The target was a DUF4180 domain-containing protein from Burkholderiaceae.

Target sequence: MDYRLTLIGSHRVLIQSECASPVKQEHDALDLIMLARRHRADYLVVRAQSLHHEFYRLDSGFAGAFLQKLMNYGIRIAVVGNIDEWLARSNAFREFVLESNSGKSVWFIATEQDLMSKLSA

Starting binder sequence: MSRREEEEREEVLHQARILAMLLRARGRGRKARRLLREVERRLRDGREDVEVIRRMMARLADQ

All structures and binding effects described here were computed rather than measured.

## Variant 1

With H14F+Q15A in place, the binder was predicted to underperform the starting design, which remained the current lead. Both positions lay in the binder's first helix, where H14 had hydrogen-bonded to target E99 and the S100 backbone, and Q15 to target S105. Phenylalanine and alanine still packed against the target but could not form these bonds. The lost polar contacts probably mattered, although neither substitution was tested alone.

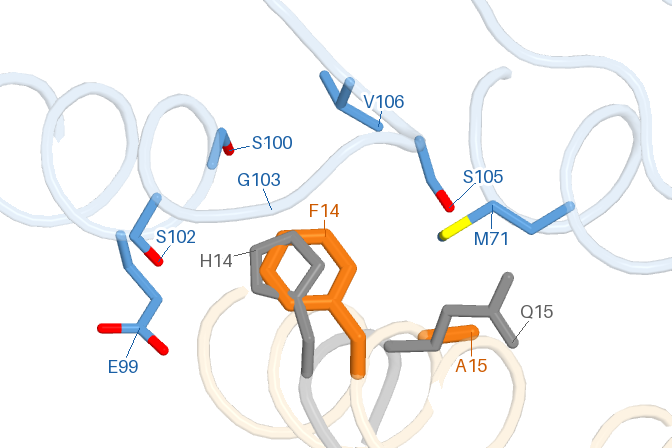
H14F+Q15A near target M71, E99, S100 and S105, with old side chains in gray, new ones in orange and target residues in blue. Throughout, dashed lines are the polar contacts of just the one model drawn; the text counts only contacts that most of the models share.

## Variant 2

Once Q15H+R17L was made, the binder was expected to grip the target more loosely than the current lead did. Binder H15 kept glutamine's contacts with target M71 and S105, whereas L17 only grazed target E99, against which arginine had rested. That loss might have been responsible, or a rigid ring might have suited position 15 less well than a flexible amide.

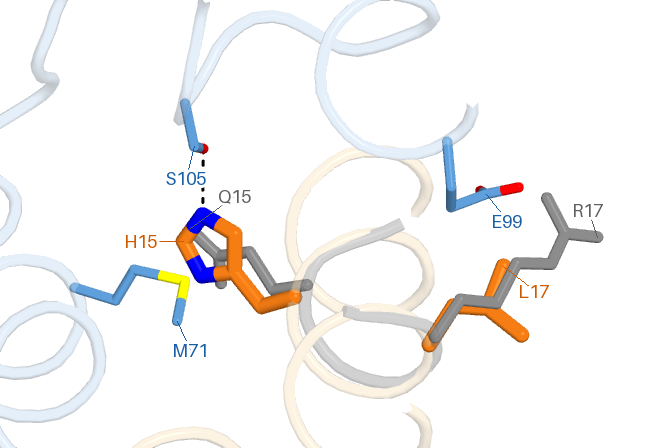
Q15H+R17L beside target M71, E99 and S105.

## Variant 3

Given E11D+L19I, the model expected essentially unaltered binding. Binder E11 had hydrogen-bonded to target K104 and S105; the shorter aspartate instead formed a salt bridge with target R76. Binder I19 lay against target Q68 and M71, as leucine had. One polar interaction seemed to compensate for another, and neither substitution was kept.

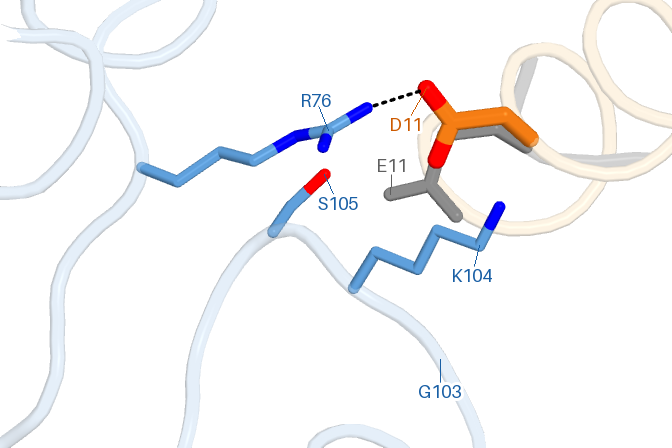
E11D with target R76, K104 and S105.

## Variant 4

For H14T+Q15Y+A58T+A61N, the prediction was weaker binding. Binder T14 lost histidine's hydrogen bonds, and Y15 bonded to target N72 in place of S105. In the binder's third helix, T58 and N61 gained hydrogen bonds to target N72 and Q68, respectively. Those gains apparently failed to offset the disruption in the first helix.

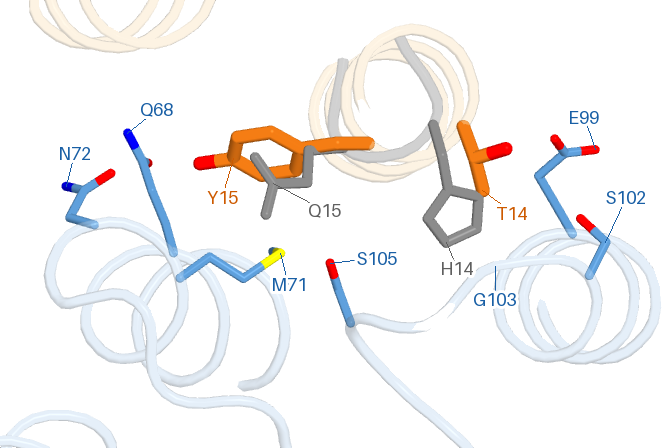
H14T+Q15Y among target M71, N72, E99, G103 and S105.

## Variant 5

With E11Q+A25H in place, predicted binding fell below that of the current lead. Binder Q11 exchanged glutamate's contacts for a hydrogen bond to target R76. Binder H25 kept alanine's contact with target L58 and reached A92, but the neighboring binder R26 lost contact with target D59, and binder H14 with target E99. The larger ring at position 25 may have disturbed the seating of the helix.

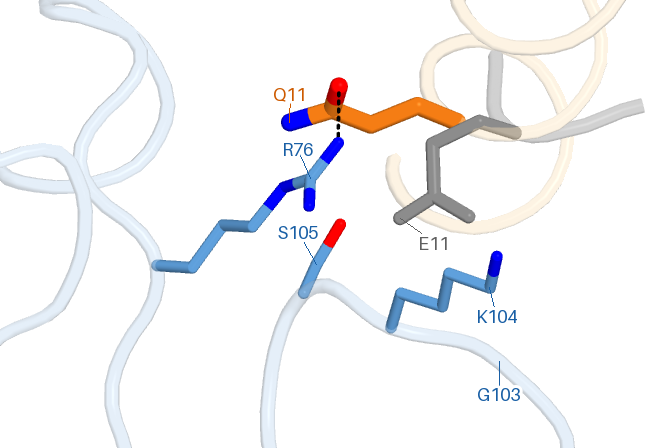
E11Q near target R76, K104 and S105.

## Variant 6

Once A58S+A61S was made, the modelled grip was about as tight as the current lead's. Both alanines had only skimmed the target. Binder S58 now hydrogen-bonded to target N72 and Q68, and S61 to target Q68. Surface hydrogen bonds replace bonds to water, which could explain why these brought no clear benefit.

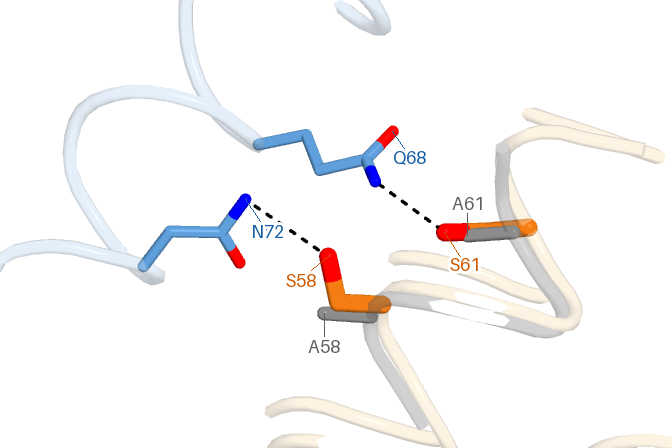
A58S+A61S opposite target Q68 and N72.

## Variant 7

Given E11Q+M21I, the model expected little change in binding. Binder I21 covered target E95, F96 and E99, as methionine had, while Q11 made only glancing contact with target R76 and S105. Because E11Q was tolerated here, A25H became the likelier cause of the decline in variant 5.

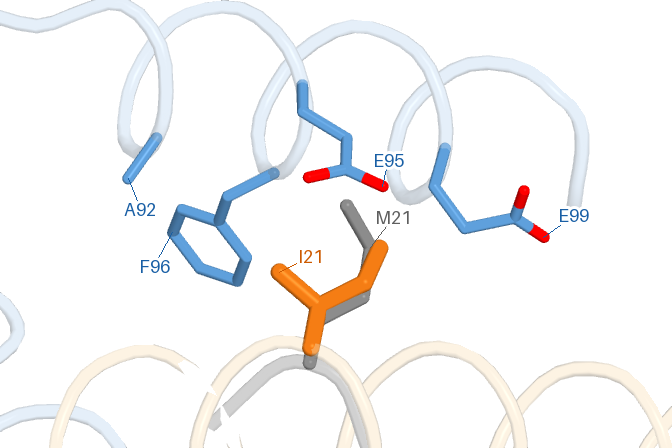
M21I against target E95, F96 and E99.

## Variant 8

For E11N+Q15H, the prediction was far weaker binding. Binder N11 lost glutamate's hydrogen bonds, while H15 still engaged target M71 and S105. Elsewhere, binder H14 lost its bond to target E99, and binder D62 its bond to target Q68. Variant 7 had tolerated similar losses, so suspicion fell on Q15H, shared with variant 2, although its contacts did not explain so large a drop.

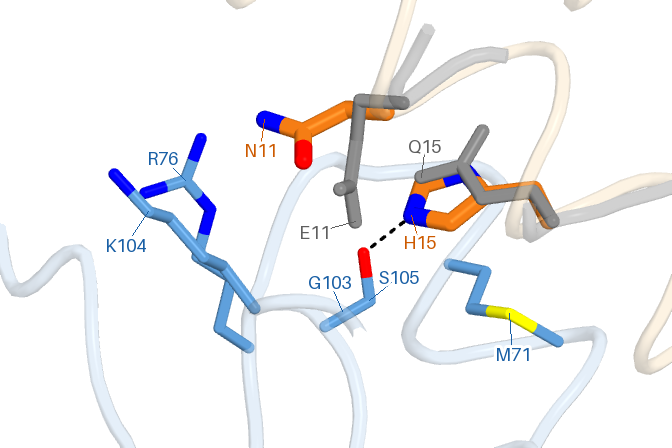
E11N+Q15H with target M71, R76, K104 and S105.

## Variant 9

With I18V+R26Y in place, the binder was predicted to match the current lead. Binder I18 had packed against target F96, S100 and V106; the smaller valine met F96 and M71. Binder Y26 kept arginine's contact with target G61 and exchanged D59 for S60. Retaining a branched hydrophobic group against target F96 was plausibly sufficient at position 18.

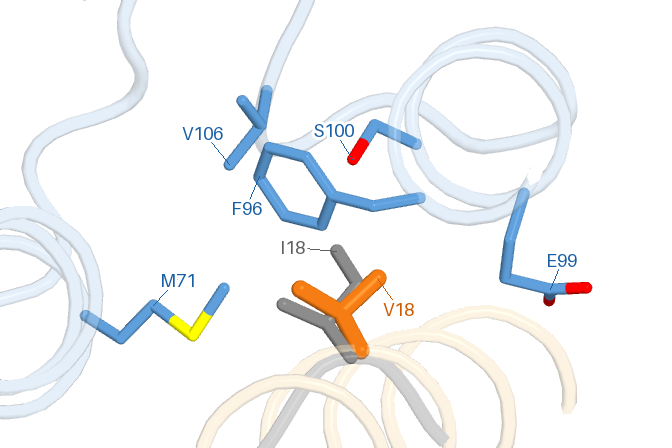
I18V among target M71, F96, S100 and V106.

## Variant 10

Once L23Q+A61L was made, the binder was expected to grip more tightly, and this variant became the current lead. Binder L61 packed against target Q68, which alanine had scarcely reached, whereas position 23 made no lasting target contact before or after. Binder I18 also gained contact with target M71, and binder L22 with target L58, while binder E11 traded its bonds to the target backbone for a salt bridge with R76. Added packing by L61 was the most direct explanation, but an indirect contribution from Q23 could not be excluded.

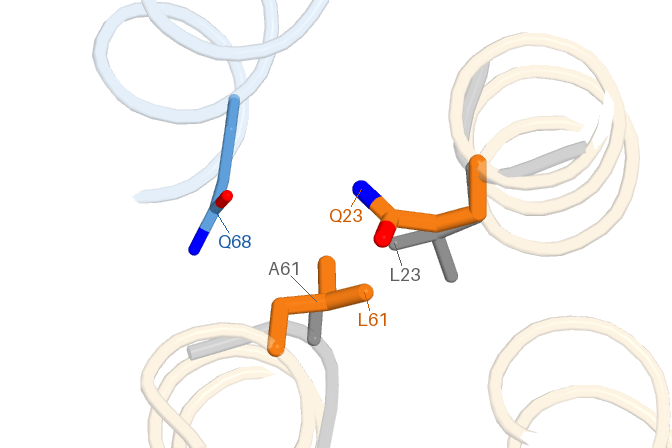
L23Q+A61L shown with target Q68.

## Variant 11

Given E11I+I18V+L61F+D62T, the model expected diminished binding relative to the new lead. Nonpolar binder I11 could sustain neither the salt bridge to target R76 nor the hydrogen bond to S105, and binder V18 lost target S100 and V106. Despite its size, binder F61 only brushed target Q68, as did position 62 before and after. Since I18V had been tolerated earlier, the changes at positions 11 and 61 were likelier causes.

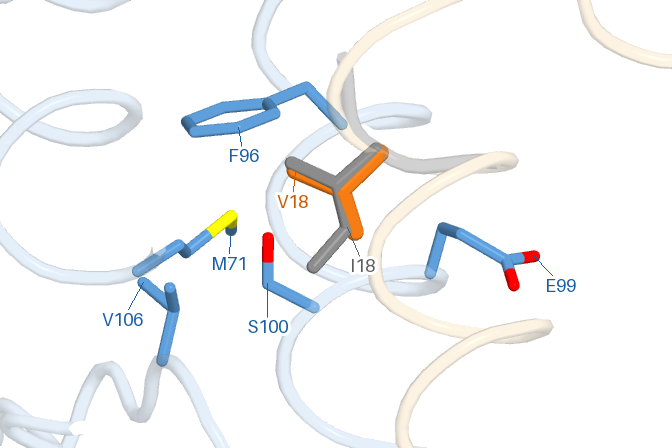
I18V beside target M71, F96, S100 and V106.

## Variant 12

For Q15N+R54Q, the prediction was no appreciable difference. Binder N15 preserved both the packing against target M71 and the hydrogen bond to S105, suggesting that a shorter amide could do glutamine's job. In the third helix, R54Q removed only marginal contacts with target M71 and N72.

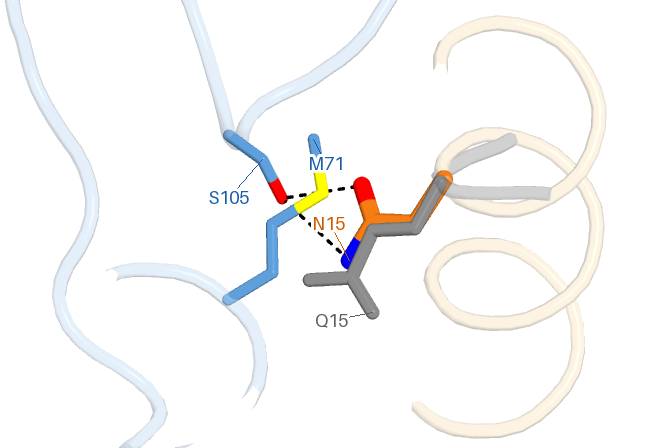
Q15N next to target M71 and S105.

## Variant 13

With M21R+A25V+R26E+A58N in place, the binder was predicted to outbind the current lead, and all four substitutions were carried forward. Binder R21 retained methionine's packing against target E95, F96 and E99 while adding salt bridges to both glutamates; arginine's long stem and charged tip can serve both roles. Binder V25 extended its contact from target L58 to D59, and binder E26 stayed against target D59 and G61. Binder N58 hydrogen-bonded to target Q68 and rested on N72, both scarcely reached by alanine. The gain could not be assigned to any single substitution.

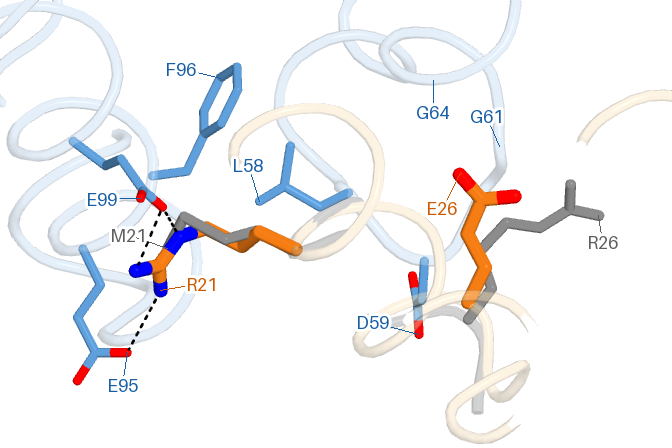
M21R+R26E with target D59, G61, E95, F96 and E99.

## Variant 14

Once E11D+I18V was made, the binder was expected to hold the target about as tightly as the new lead did. Binder D11 kept the salt bridge to target R76 but lost K104 and S105. Binder V18 again contacted target M71 and F96 without reaching S100 or V106. Both positions seemed to tolerate shortening when their chemical character was preserved.

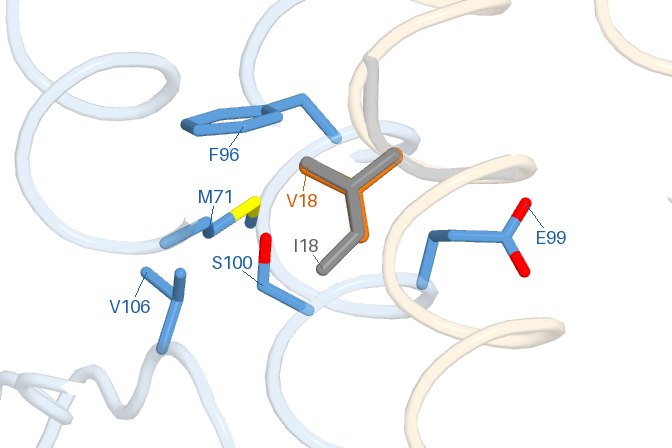
I18V near target M71, F96, S100 and V106.

## Variant 15

Given H14K+R54L, the model expected binding to stay much the same. Binder H14 had contacted target E99, S100, S102 and G103, whereas lysine hydrogen-bonded only to the S102 backbone. Binder position 54 remained peripheral. Histidine therefore appeared replaceable, which pointed further toward position 15 as a source of the declines in variants 1 and 4.

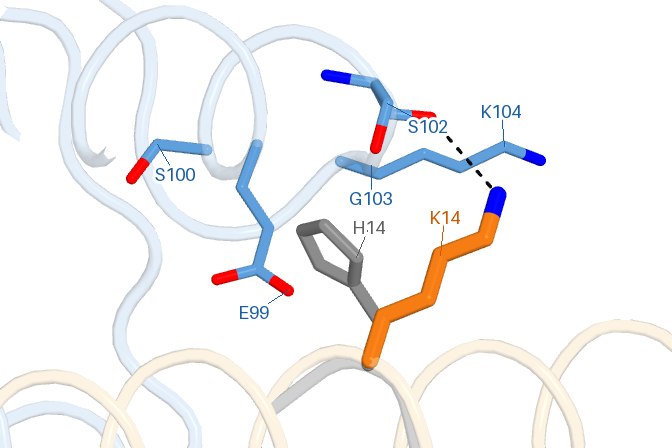
H14K among target E99, S100, S102 and G103.

## Variant 16

For I18H+V25R, the prediction was much poorer binding. The binder could not be placed reliably on the target, so no new contacts could explain the result. Plausibly, a polar ring was ill suited to the site of binder I18 among target M71, F96 and V106, or arginine was too bulky beside target L58.

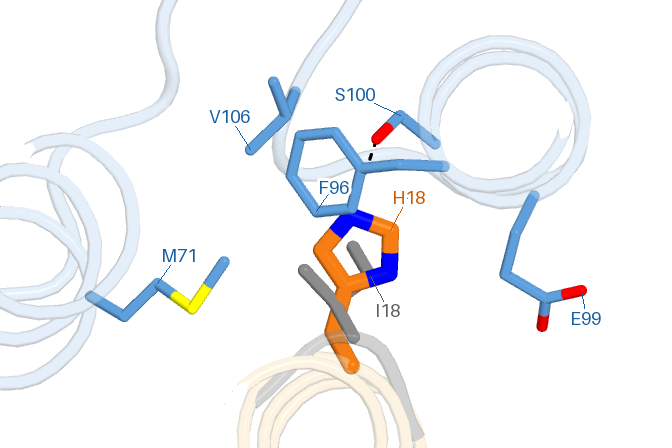
I18H with target M71, F96, S100 and V106.

## Variant 17

With R21I+V25A in place, the binder was predicted to equal the current lead, which was retained. Binder I21 kept the packing against target E95, F96 and E99 without the salt bridges, and binder A25 touched target L58 but no longer D59. A new salt bridge from binder R24 to target E95 may have compensated. Alternatively, R26E or A58N may have supplied much of the gain in variant 13.

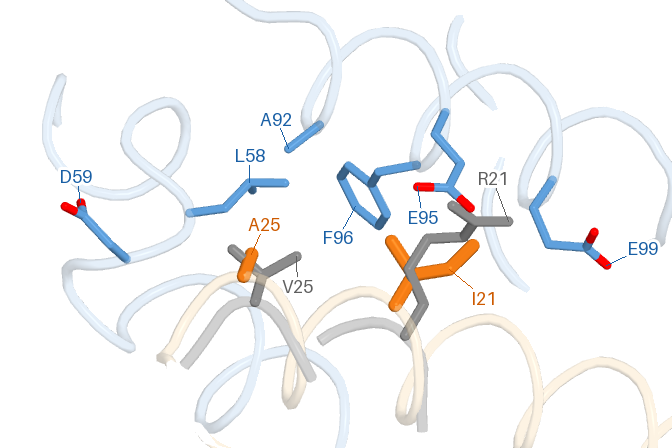
R21I+V25A beside target L58, D59, E95, F96 and E99.

## The final design

The best design overall was variant 13, which carried M21R+L23Q+A25V+R26E+A58N+A61L. It was predicted to bind far better than the starting design, through a confidently modelled interface.

Final binder sequence: MSRREEEEREEVLHQARILARLQRVEGRGRKARRLLREVERRLRDGREDVEVIRRMMNRLLDQ

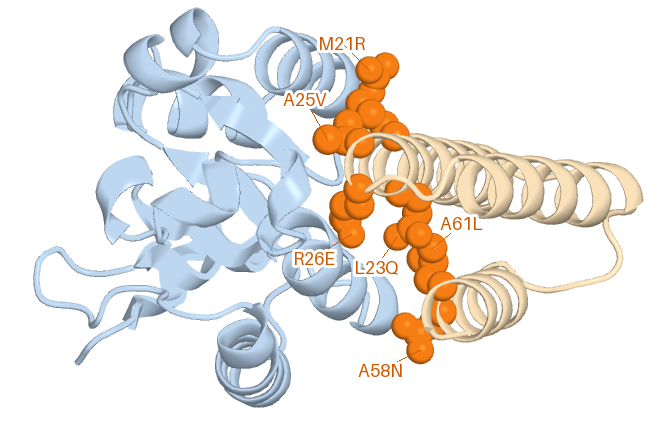
The whole final complex, with the target in pale blue, the binder in pale orange and side chains that differ from the start as orange spheres.

The predictions favored a first helix with a hydrophobic core of contacts: binder I18, L19 and L22 together covered target L58, M71, F96 and V106. Valine was tolerated at position 18 and isoleucine at 19, while L22 was never varied. Binder position 21 accepted methionine, isoleucine or arginine across target E95, F96 and E99, and position 25 suited a small residue, alanine or valine, beside target L58.

Around this core, the predictions favored an amide at binder position 15, facing target M71 and S105, and histidine or lysine at 14. An acidic residue at binder position 11 could pair with target R76, although glutamine was also tolerated. The best design placed binder E26 by target D59 and G61, and used N58, L61 and D62 of the third helix to engage target Q68, with N58 also reaching target N72.

The substitutions to avoid, all judged in combination with others, were rings or alanine at binder position 15, histidine at 18 and bulky residues at 25. Isoleucine or asparagine at 11, phenylalanine or threonine at 14 and phenylalanine at 61 also appeared only in variants predicted to bind less well. Extra surface hydrogen bonds alone brought no predicted benefit; both improvements added packing while preserving the hydrophobic core.